A binder for this site on the molybdenum cofactor guanylyltransferase of Histophilus somni has to cover a nonpolar patch while accommodating the polar and charged side chains around it. Burying hydrocarbon is generally favorable, whereas burying a polar group costs energy unless a new partner replaces the water it loses. All structures and binding effects described here are computed, not measured.

Target sequence: MATTISAVILAGGQAKRMAGLDKGLQLLQGKPLYQHCLQRLTNQVSSISINANRHQAIYQQSGVEVFGDELEDFQGPLSGILTALERANTDFVLFVPCDSPFLPLNLCEKLQSAVENSKSLLAYANDGEREHPAFSLLSTQLKLPLRVYLQSGHRQMLQFFRQHKAISVDFSLQKQAFVNMNTLQDIEKYQNIYA

Starting minibinder, 94 residues: DLRRFNLFYSRAMAYKNLVDYYEDELGGMRERMDELADRLEKLDIDDREERRRLIEETIEEFRKVRDRMLKVPKLREFVEKYLPGDEDLEKFLQ

Backbone model:
Amino acid sequence: MATTISAVILAGGQAKRMAGLDKGLQLLQGKPLYQHCLQRLTNQVSSISINANRHQAIYQQSGVEVFGDELEDFQGPLSGILTALERANTDFVLFVPCDSPFLPLNLCEKLQSAVENSKSLLAYANDGEREHPAFSLLSTQLKLPLRVYLQSGHRQMLQFFRQHKAISVDFSLQKQAFVNMNTLQDIEKYQNIYA
Amino acid sequence: DLRRFNLFYSRAMAYKNLVDYYEDELGGMRERMDELADRLEKLDIDDREERRRLIEETIEEFRKVRDRMLKVPKLREFVEKYLPGDEDLEKFLQ
């Protein structure tokens, strides 16, 4: 039986380095950052949705499903991840941050291979130097453990991943793919590069 | 198989987190849950008899945690909504 995988773009992150602006809506080469992510995910998964707690109407213009976090008093990416896992109808969900317009075109393939080969419930990317847990593939079966984790006062993503024996997958040959657009200066630096 | 065992291990971590967090309501259960979690982590997965026995012991502890939480009014709604009952747990023994 083939494993089914959907993707969620995490657009609920803070933007303090952009003066509170929504990172996903900032333009790179005339296109919002989240749309770069959508484009790079299109051929990797069967469906894509966006987790956003602000500007939902704008994200909805993309034509994909947009949803906010279910839990009101939790902050951080695991809250959106839990909501995604509880809504999903696939075996796994692939997560990417909205501020990574150059995400690897083989991201899903490599993370899927890792979970299948190790029989793991989850995998995430590293670039040979840093862990990138926001680029991750989680079994929907993790929704109960994750709900308990959050309701027990925990929030740290790598702590949850370690508790559940996550596989860290090496993307060191594609390190530039993990460039985050954290500031307006970052975006300006890449305006002249073809996508 | 190994994926089903990894799911069971993740379920055990959830119960461990509950027991750790609700110390007043679940007092006395932490040492046993910690012991079971440690044994699950160190289990030789190819030892099918020990694996089955450990899963059976751990399911019994899940039942005790669940039963204790159901008796606490503030926890009952959470248990009924999110924690699976005996039928679901026994699927890990198949």

On the target, L121, L144, P145 and V148 form the nonpolar surface, bordered by K119, R147, Q163, H164 and K165. The binder lays helix 1 across this site, with helix 4 and the following loop alongside. Each design is made from the best design so far and compared with it.

## Design 1: positions 10 and 83

The binder substitutions S10->M and L83->I together are expected to reduce affinity greatly. Beforehand, S10 in helix 1 hydrogen-bonds to target H164 and rests against it, while loop residue L83 touches target L144. The new binder cannot be placed reliably, so its contacts are unknown. Methionine may be too large for the serine's place, but this pair alone cannot assign the blame. Neither substitution is kept.

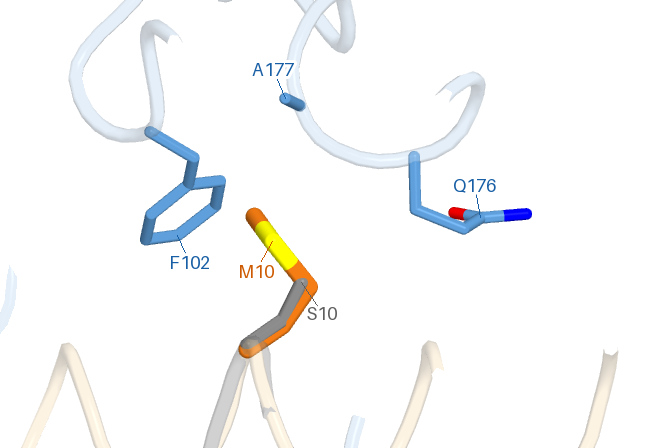
S10->M, with the old binder laid onto the new pose, shows the old side chain in gray, the new in orange, and target F102, Q176 and A177 in blue. Dashes in these pictures mark polar contacts in a single prediction; only those that persist from model to model count as bonds in the text.

## Design 2: position 39

R39->E, in binder helix 2, leaves predicted affinity about the same. Neither side chain has a steady target contact, which probably explains why reversing the charge matters so little. Elsewhere, binder R3 loses its salt bridge to target E116 and its hydrogen bond to the backbone of target S120, at no evident cost. The starting design stays the best so far.

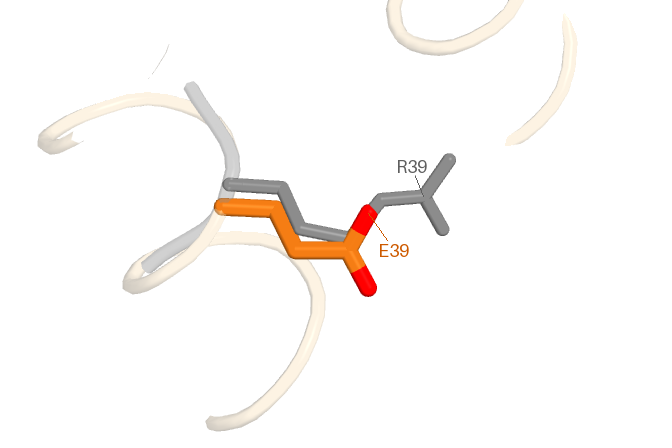
R39->E, with no target residue near enough to be drawn.

## Design 3: position 6

With N6->Y in helix 1, the design is level by the score. The asparagine hydrogen-bonds to the backbone of target K119, whereas the tyrosine lies against target K119, L121 and K165. Binder R3 and S10 also gain contacts with target L121 and P145, respectively. Broader packing may simply offset the lost bond, and N6 stays.

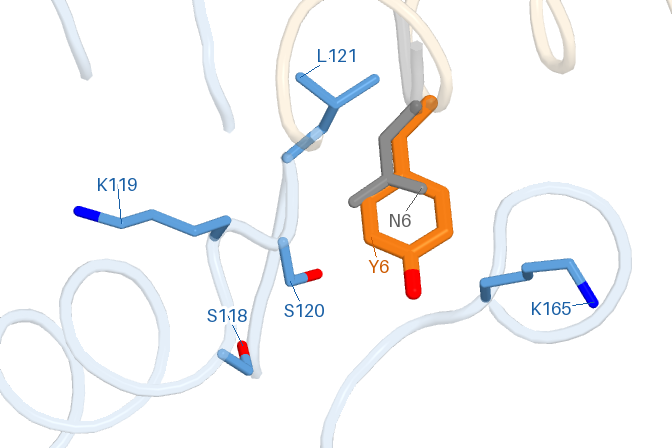
N6->Y beside target K119, L121 and K165.

## Design 4: position 7

L7->F is expected to leave affinity essentially unchanged. Either side chain reaches from helix 1 to target L121 and Q141, so the larger ring finds no new partner, and binder F78 loses contact with target V148. Leucine appears to supply enough nonpolar surface here and is retained.

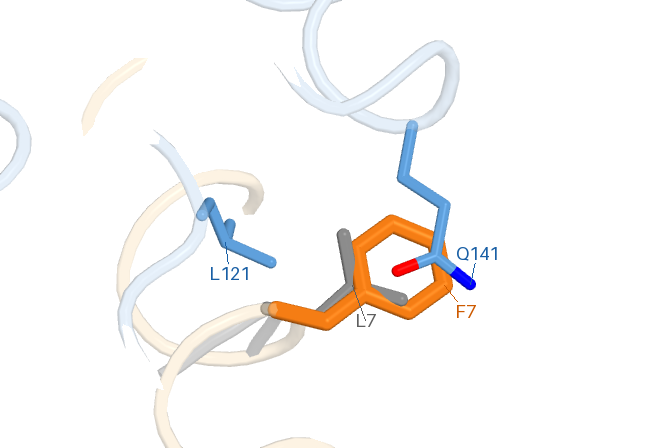
L7->F next to target L121 and Q141.

## Design 5: positions 7 and 10

Combining L7->I with S10->Q gives a design that is far inferior by the score. In the starting design, L7 meets target L121 and Q141, and S10 bonds to target H164. After the change, no dependable binding arrangement emerges, and the pair is discarded.

Both designs that enlarge residue 10 fare very badly, suggesting a tight space that even a polar replacement cannot enter. Each also introduces an isoleucine, however, whose branch near the backbone could contribute.

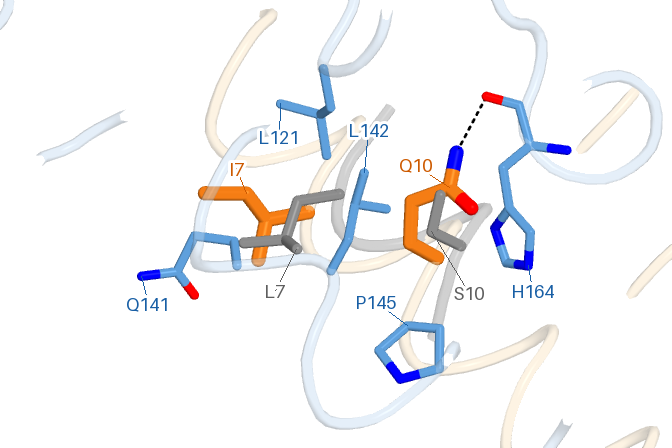
S10->Q and L7->I among target L121, Q141, L142, P145 and H164.

## Design 6: positions 9 and 17

Y9->T and N17->T, both in helix 1, are together expected to enhance affinity. Position 9 gives up its contact with target K165. Position 17 trades a hydrogen bond to target Q163 for packing against target V148.

Threonine's methyl group suits a valine neighbor, and an exposed hydrogen bond is often worth little because water competes for it. That makes position 17 the plausible source of the gain, though the pair does not prove it. Both substitutions are carried forward.

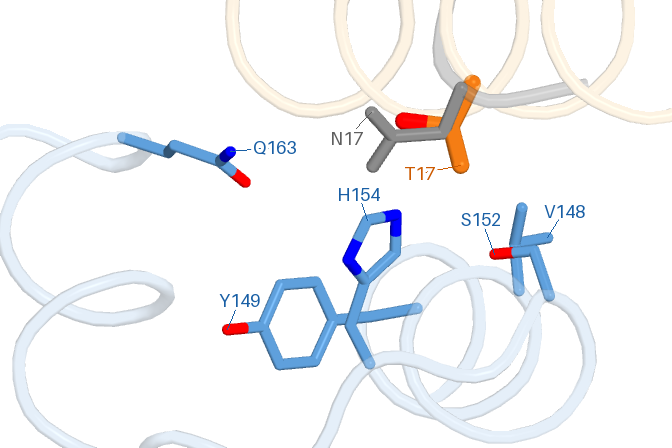
N17->T with target V148, S152 and Q163 among its neighbors.

## Design 7: position 82

Y82->H in helix 4 makes little difference to predicted affinity. Like tyrosine, histidine offers a flat ring with a polar group, and it both lies against target R147 and hydrogen-bonds to it. Other contacts shift, including a new hydrogen bond from binder Y22 to target Q151, without net benefit. Y82 is retained.

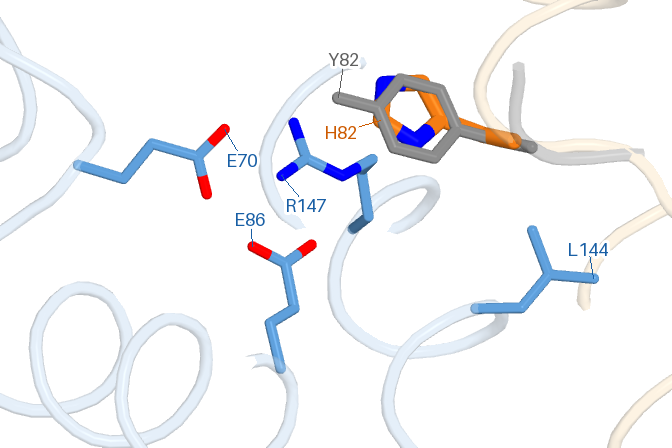
Y82->H near target E70, E86, L144 and R147.

## Design 8: position 13

The M13->L design is comparable by the score to the best so far. This helix 1 position switches its contact from target Q163 to target H164. Meanwhile, binder Y82 gains a hydrogen bond to target E70, and binder L7 parts from target L121. These exchanges seem to balance, and methionine stays.

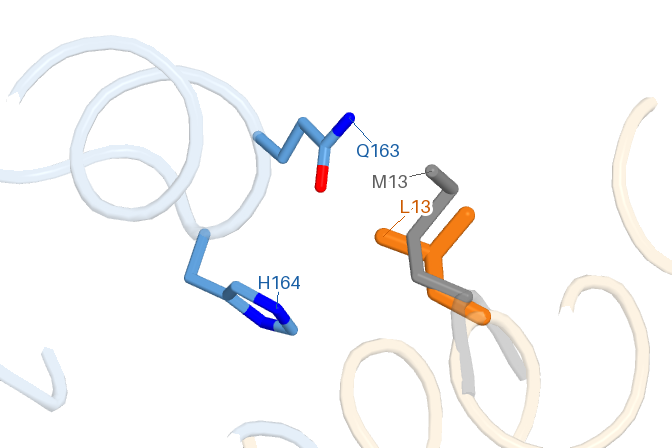
M13->L beside target Q163 and H164.

## Design 9: position 82

Y82->W is expected to have little effect on affinity. Tryptophan still rests on target R147 but lacks the tyrosine's hydrogen bond, and binder L83 loses touch with target L144. Since tyrosine, histidine and tryptophan perform alike, a ring against the arginine may matter more than the bond. The substitution is not adopted.

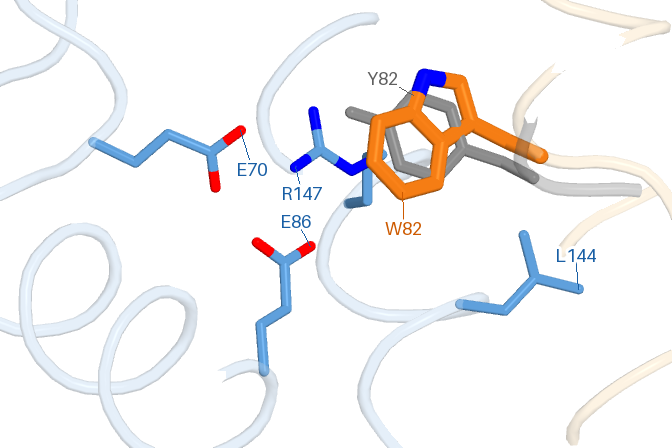
Y82->W near target E70, E86, L144 and R147.

## Design 10: positions 21 and 59

Y21->F together with I59->R is inferior by the score. In helix 1, residue 21 keeps its contact with target S152 despite losing its hydroxyl. In helix 3, residue 59 has no steady target contact in either form. Binder R11 also separates from target L144.

These contacts do not clearly explain the decline. Replacing isoleucine with a charged residue might disturb the binder's own packing, but neither substitution is tested alone, and both are dropped.

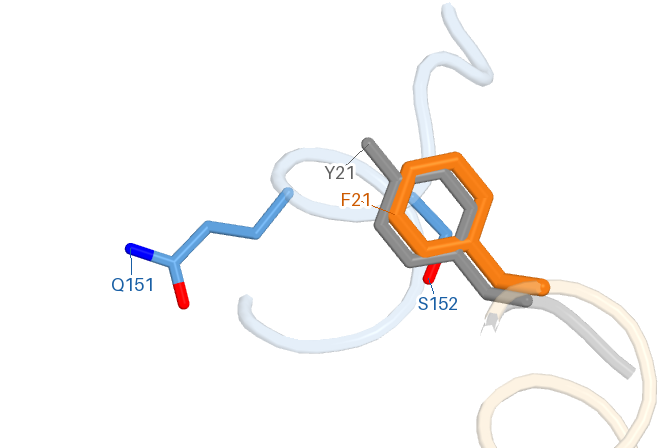
Y21->F beside target Q151 and S152.

## Design 11: position 9

T9->Y, which restores the original tyrosine, is expected to enhance affinity. Threonine has no lasting target partner, whereas the ring reaches target K165, plausibly covering the hydrocarbon part of the lysine. Binder M13 also gains contact with target H164, and binder R3 bonds to the backbone of target V115.

This becomes the best design so far. It differs from the start only by N17->T, which isolates that substitution as beneficial and shows that a successful pair can conceal an unfavorable member.

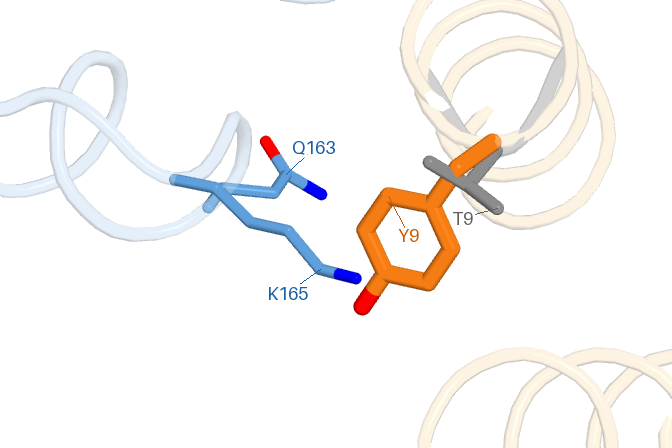
T9->Y next to target Q163 and K165.

## Design 12: position 11

R11->Y in helix 1 yields a design that is superior by the score. The arginine only grazes target L144, while the tyrosine settles against both L144 and P145 of the target. A broad, rigid ring probably suits this leucine and proline surface better than a flexible, charged chain does. Binder N6 also gains contact with target L121, as does binder F78 with target Q151. Y11 is carried forward with T17.

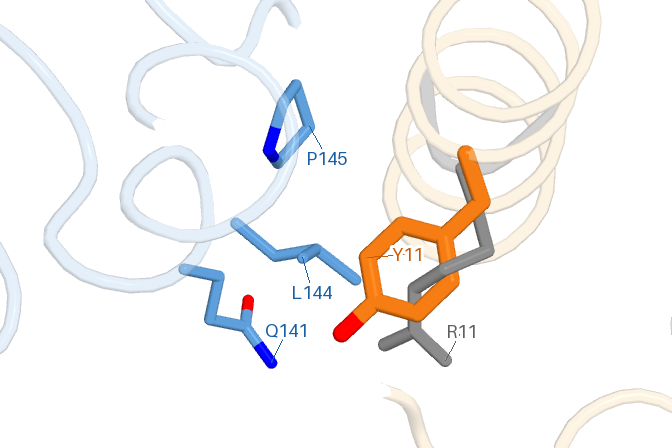
R11->Y alongside target Q141, L144 and P145.

## Design 13: position 2

Predicted affinity holds steady with L2->Q. Both side chains, near the start of helix 1, lie against target K119, so this contact does not seem to require a fully nonpolar residue. Binder R3 no longer holds its positive charge close to that lysine, but no advantage follows. L2 stays.

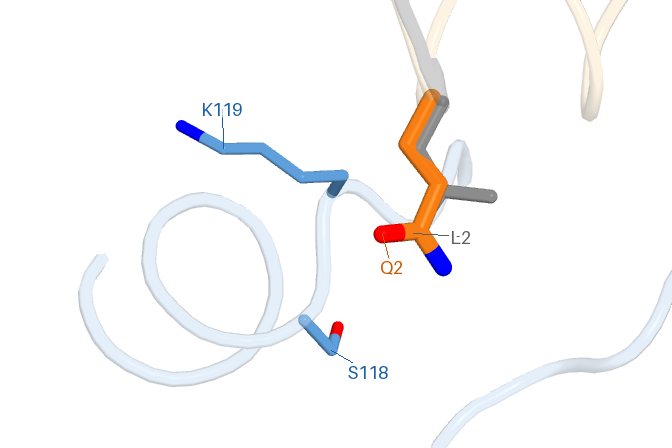
L2->Q beside target S118 and K119.

## Design 14: position 83

On its own, L83->I is neutral by the score. Isoleucine only brushes target L144, but neighboring binder P84 takes up contact there. Binder E41 gains a salt bridge to target K165, while some helix 1 contacts lapse. Leucine is retained.

This tolerance points to S10->M as the likelier cause of the large decline in design 1, although the surrounding sequence now differs.

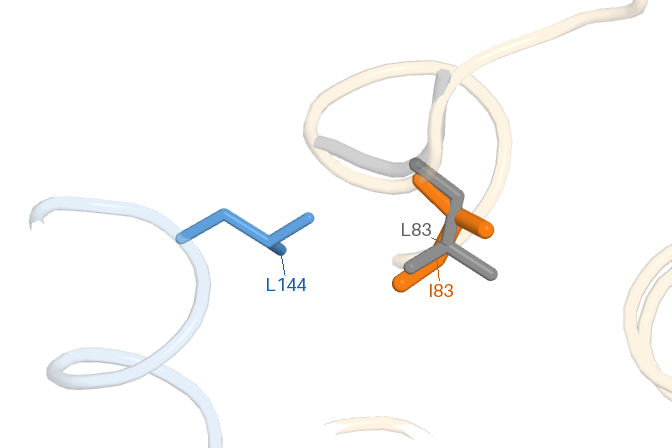
L83->I next to target L144.

## Design 15: position 78

F78->Q in helix 4 is expected to leave affinity much as it is. Phenylalanine lies against target R147 and Q151, whereas glutamine makes only a glancing contact with the latter. Losing this packing costs little, suggesting that a visible contact need not be an important one. The best design so far keeps F78.

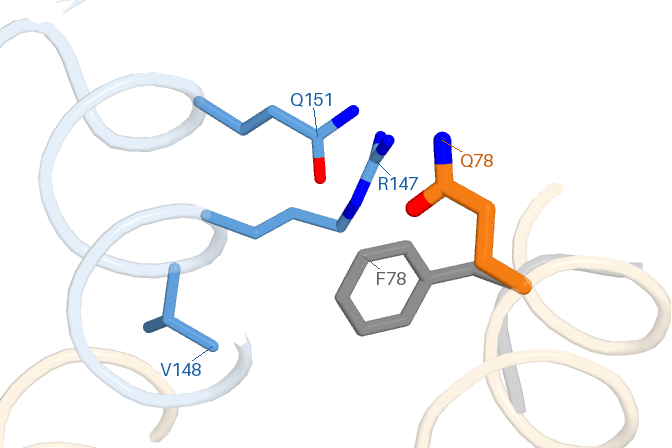
F78->Q near target R147, V148 and Q151.

## Design 16: positions 6 and 83

The pair N6->Q and L83->Y is expected to reduce affinity. The longer amide at position 6 still touches target L121 but loses the hydrogen bond to the backbone of target K119. Tyrosine at 83 maintains contact with target L144. Elsewhere, binder Y82 loses its bond to target R147 and binder M13 leaves target H164, although binder E41 gains a salt bridge to target K165.

The missing backbone bond is an incomplete explanation, since N6->Y loses it without penalty. Poorer compensating packing or extra bulk in the loop may contribute. Neither substitution is kept.

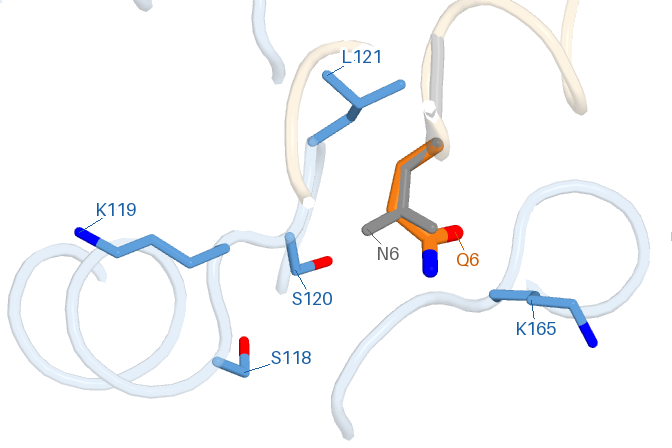
N6->Q among target K119, S120, L121 and K165.

## Design 17: position 3

R3->L in helix 1 comes out about even by the score. Arginine touches target F92, K119 and L121 and bonds to the backbone of target V115, but it also brings a like charge near the lysine. Leucine keeps only the contact with target K119, and some contacts elsewhere lapse too. Relief from repulsion may offset these losses. R3 remains.

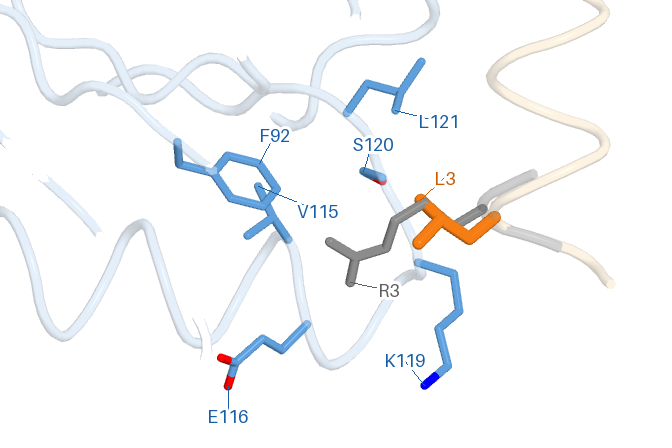
R3->L with target F92, V115, E116, K119 and L121.

## Design 18: position 9

Y9->E is expected to preserve affinity at about the same level. Glutamate replaces the ring's packing against target K165 with a salt bridge, amid small contact shifts elsewhere. Position 9 thus seems able to engage the lysine through either packing or charge, while the shorter threonine does neither. Tyrosine is retained.

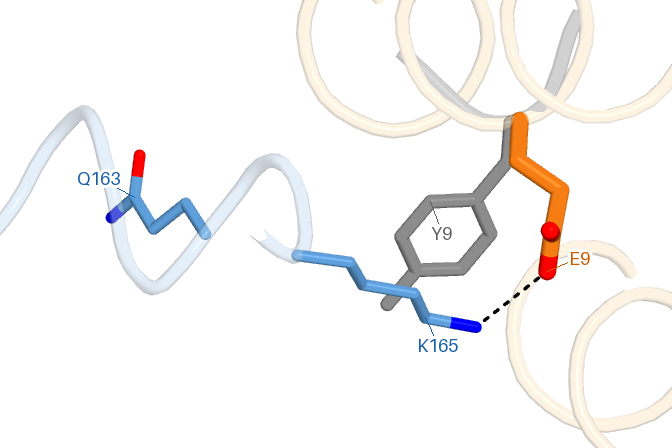
Y9->E beside target Q163 and K165.

## What the target favors

The best design overall is design 12, which carries R11->Y and N17->T. It is far superior to the start by the score, and its interface is predicted with confidence.

Final sequence: DLRRFNLFYSYAMAYKTLVDYYEDELGGMRERMDELADRLEKLDIDDREERRRLIEETIEEFRKVRDRMLKVPKLREFVEKYLPGDEDLEKFLQ

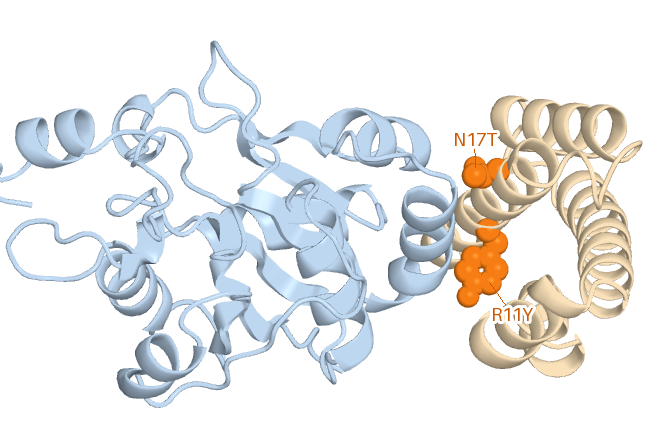
The final complex, with the target in pale blue, the binder in pale orange, and the changed side chains Y11 and T17 as orange spheres.

The predictions favor a binder whose helix 1 covers the target's nonpolar patch, with tyrosine at position 11 against target L144 and P145 and threonine at 17 against target V148. Binder L7, A14 and L18 extend this coverage, though the last two are never varied. Position 9 does best with a side chain that reaches target K165, either tyrosine or glutamate. Position 10 appears to need a small residue such as serine beside target H164.

Outside helix 1, the predictions accept any of the tested rings at position 82 against target R147, and leucine or isoleucine at 83 near target L144. Binder positions 2, 3, 13, 39 and 78 tolerate the replacements tried but gain nothing from them.

The main change to avoid is enlarging residue 10, followed by shortening residue 9 to threonine and by the pairs Y21->F with I59->R and N6->Q with L83->Y. The warning about position 10 remains an inference from paired substitutions. Overall, predicted affinity benefits from uncharged side chains fitted against target L144, P145 and V148, while new hydrogen bonds and salt bridges around the edge bring no clear gain by themselves.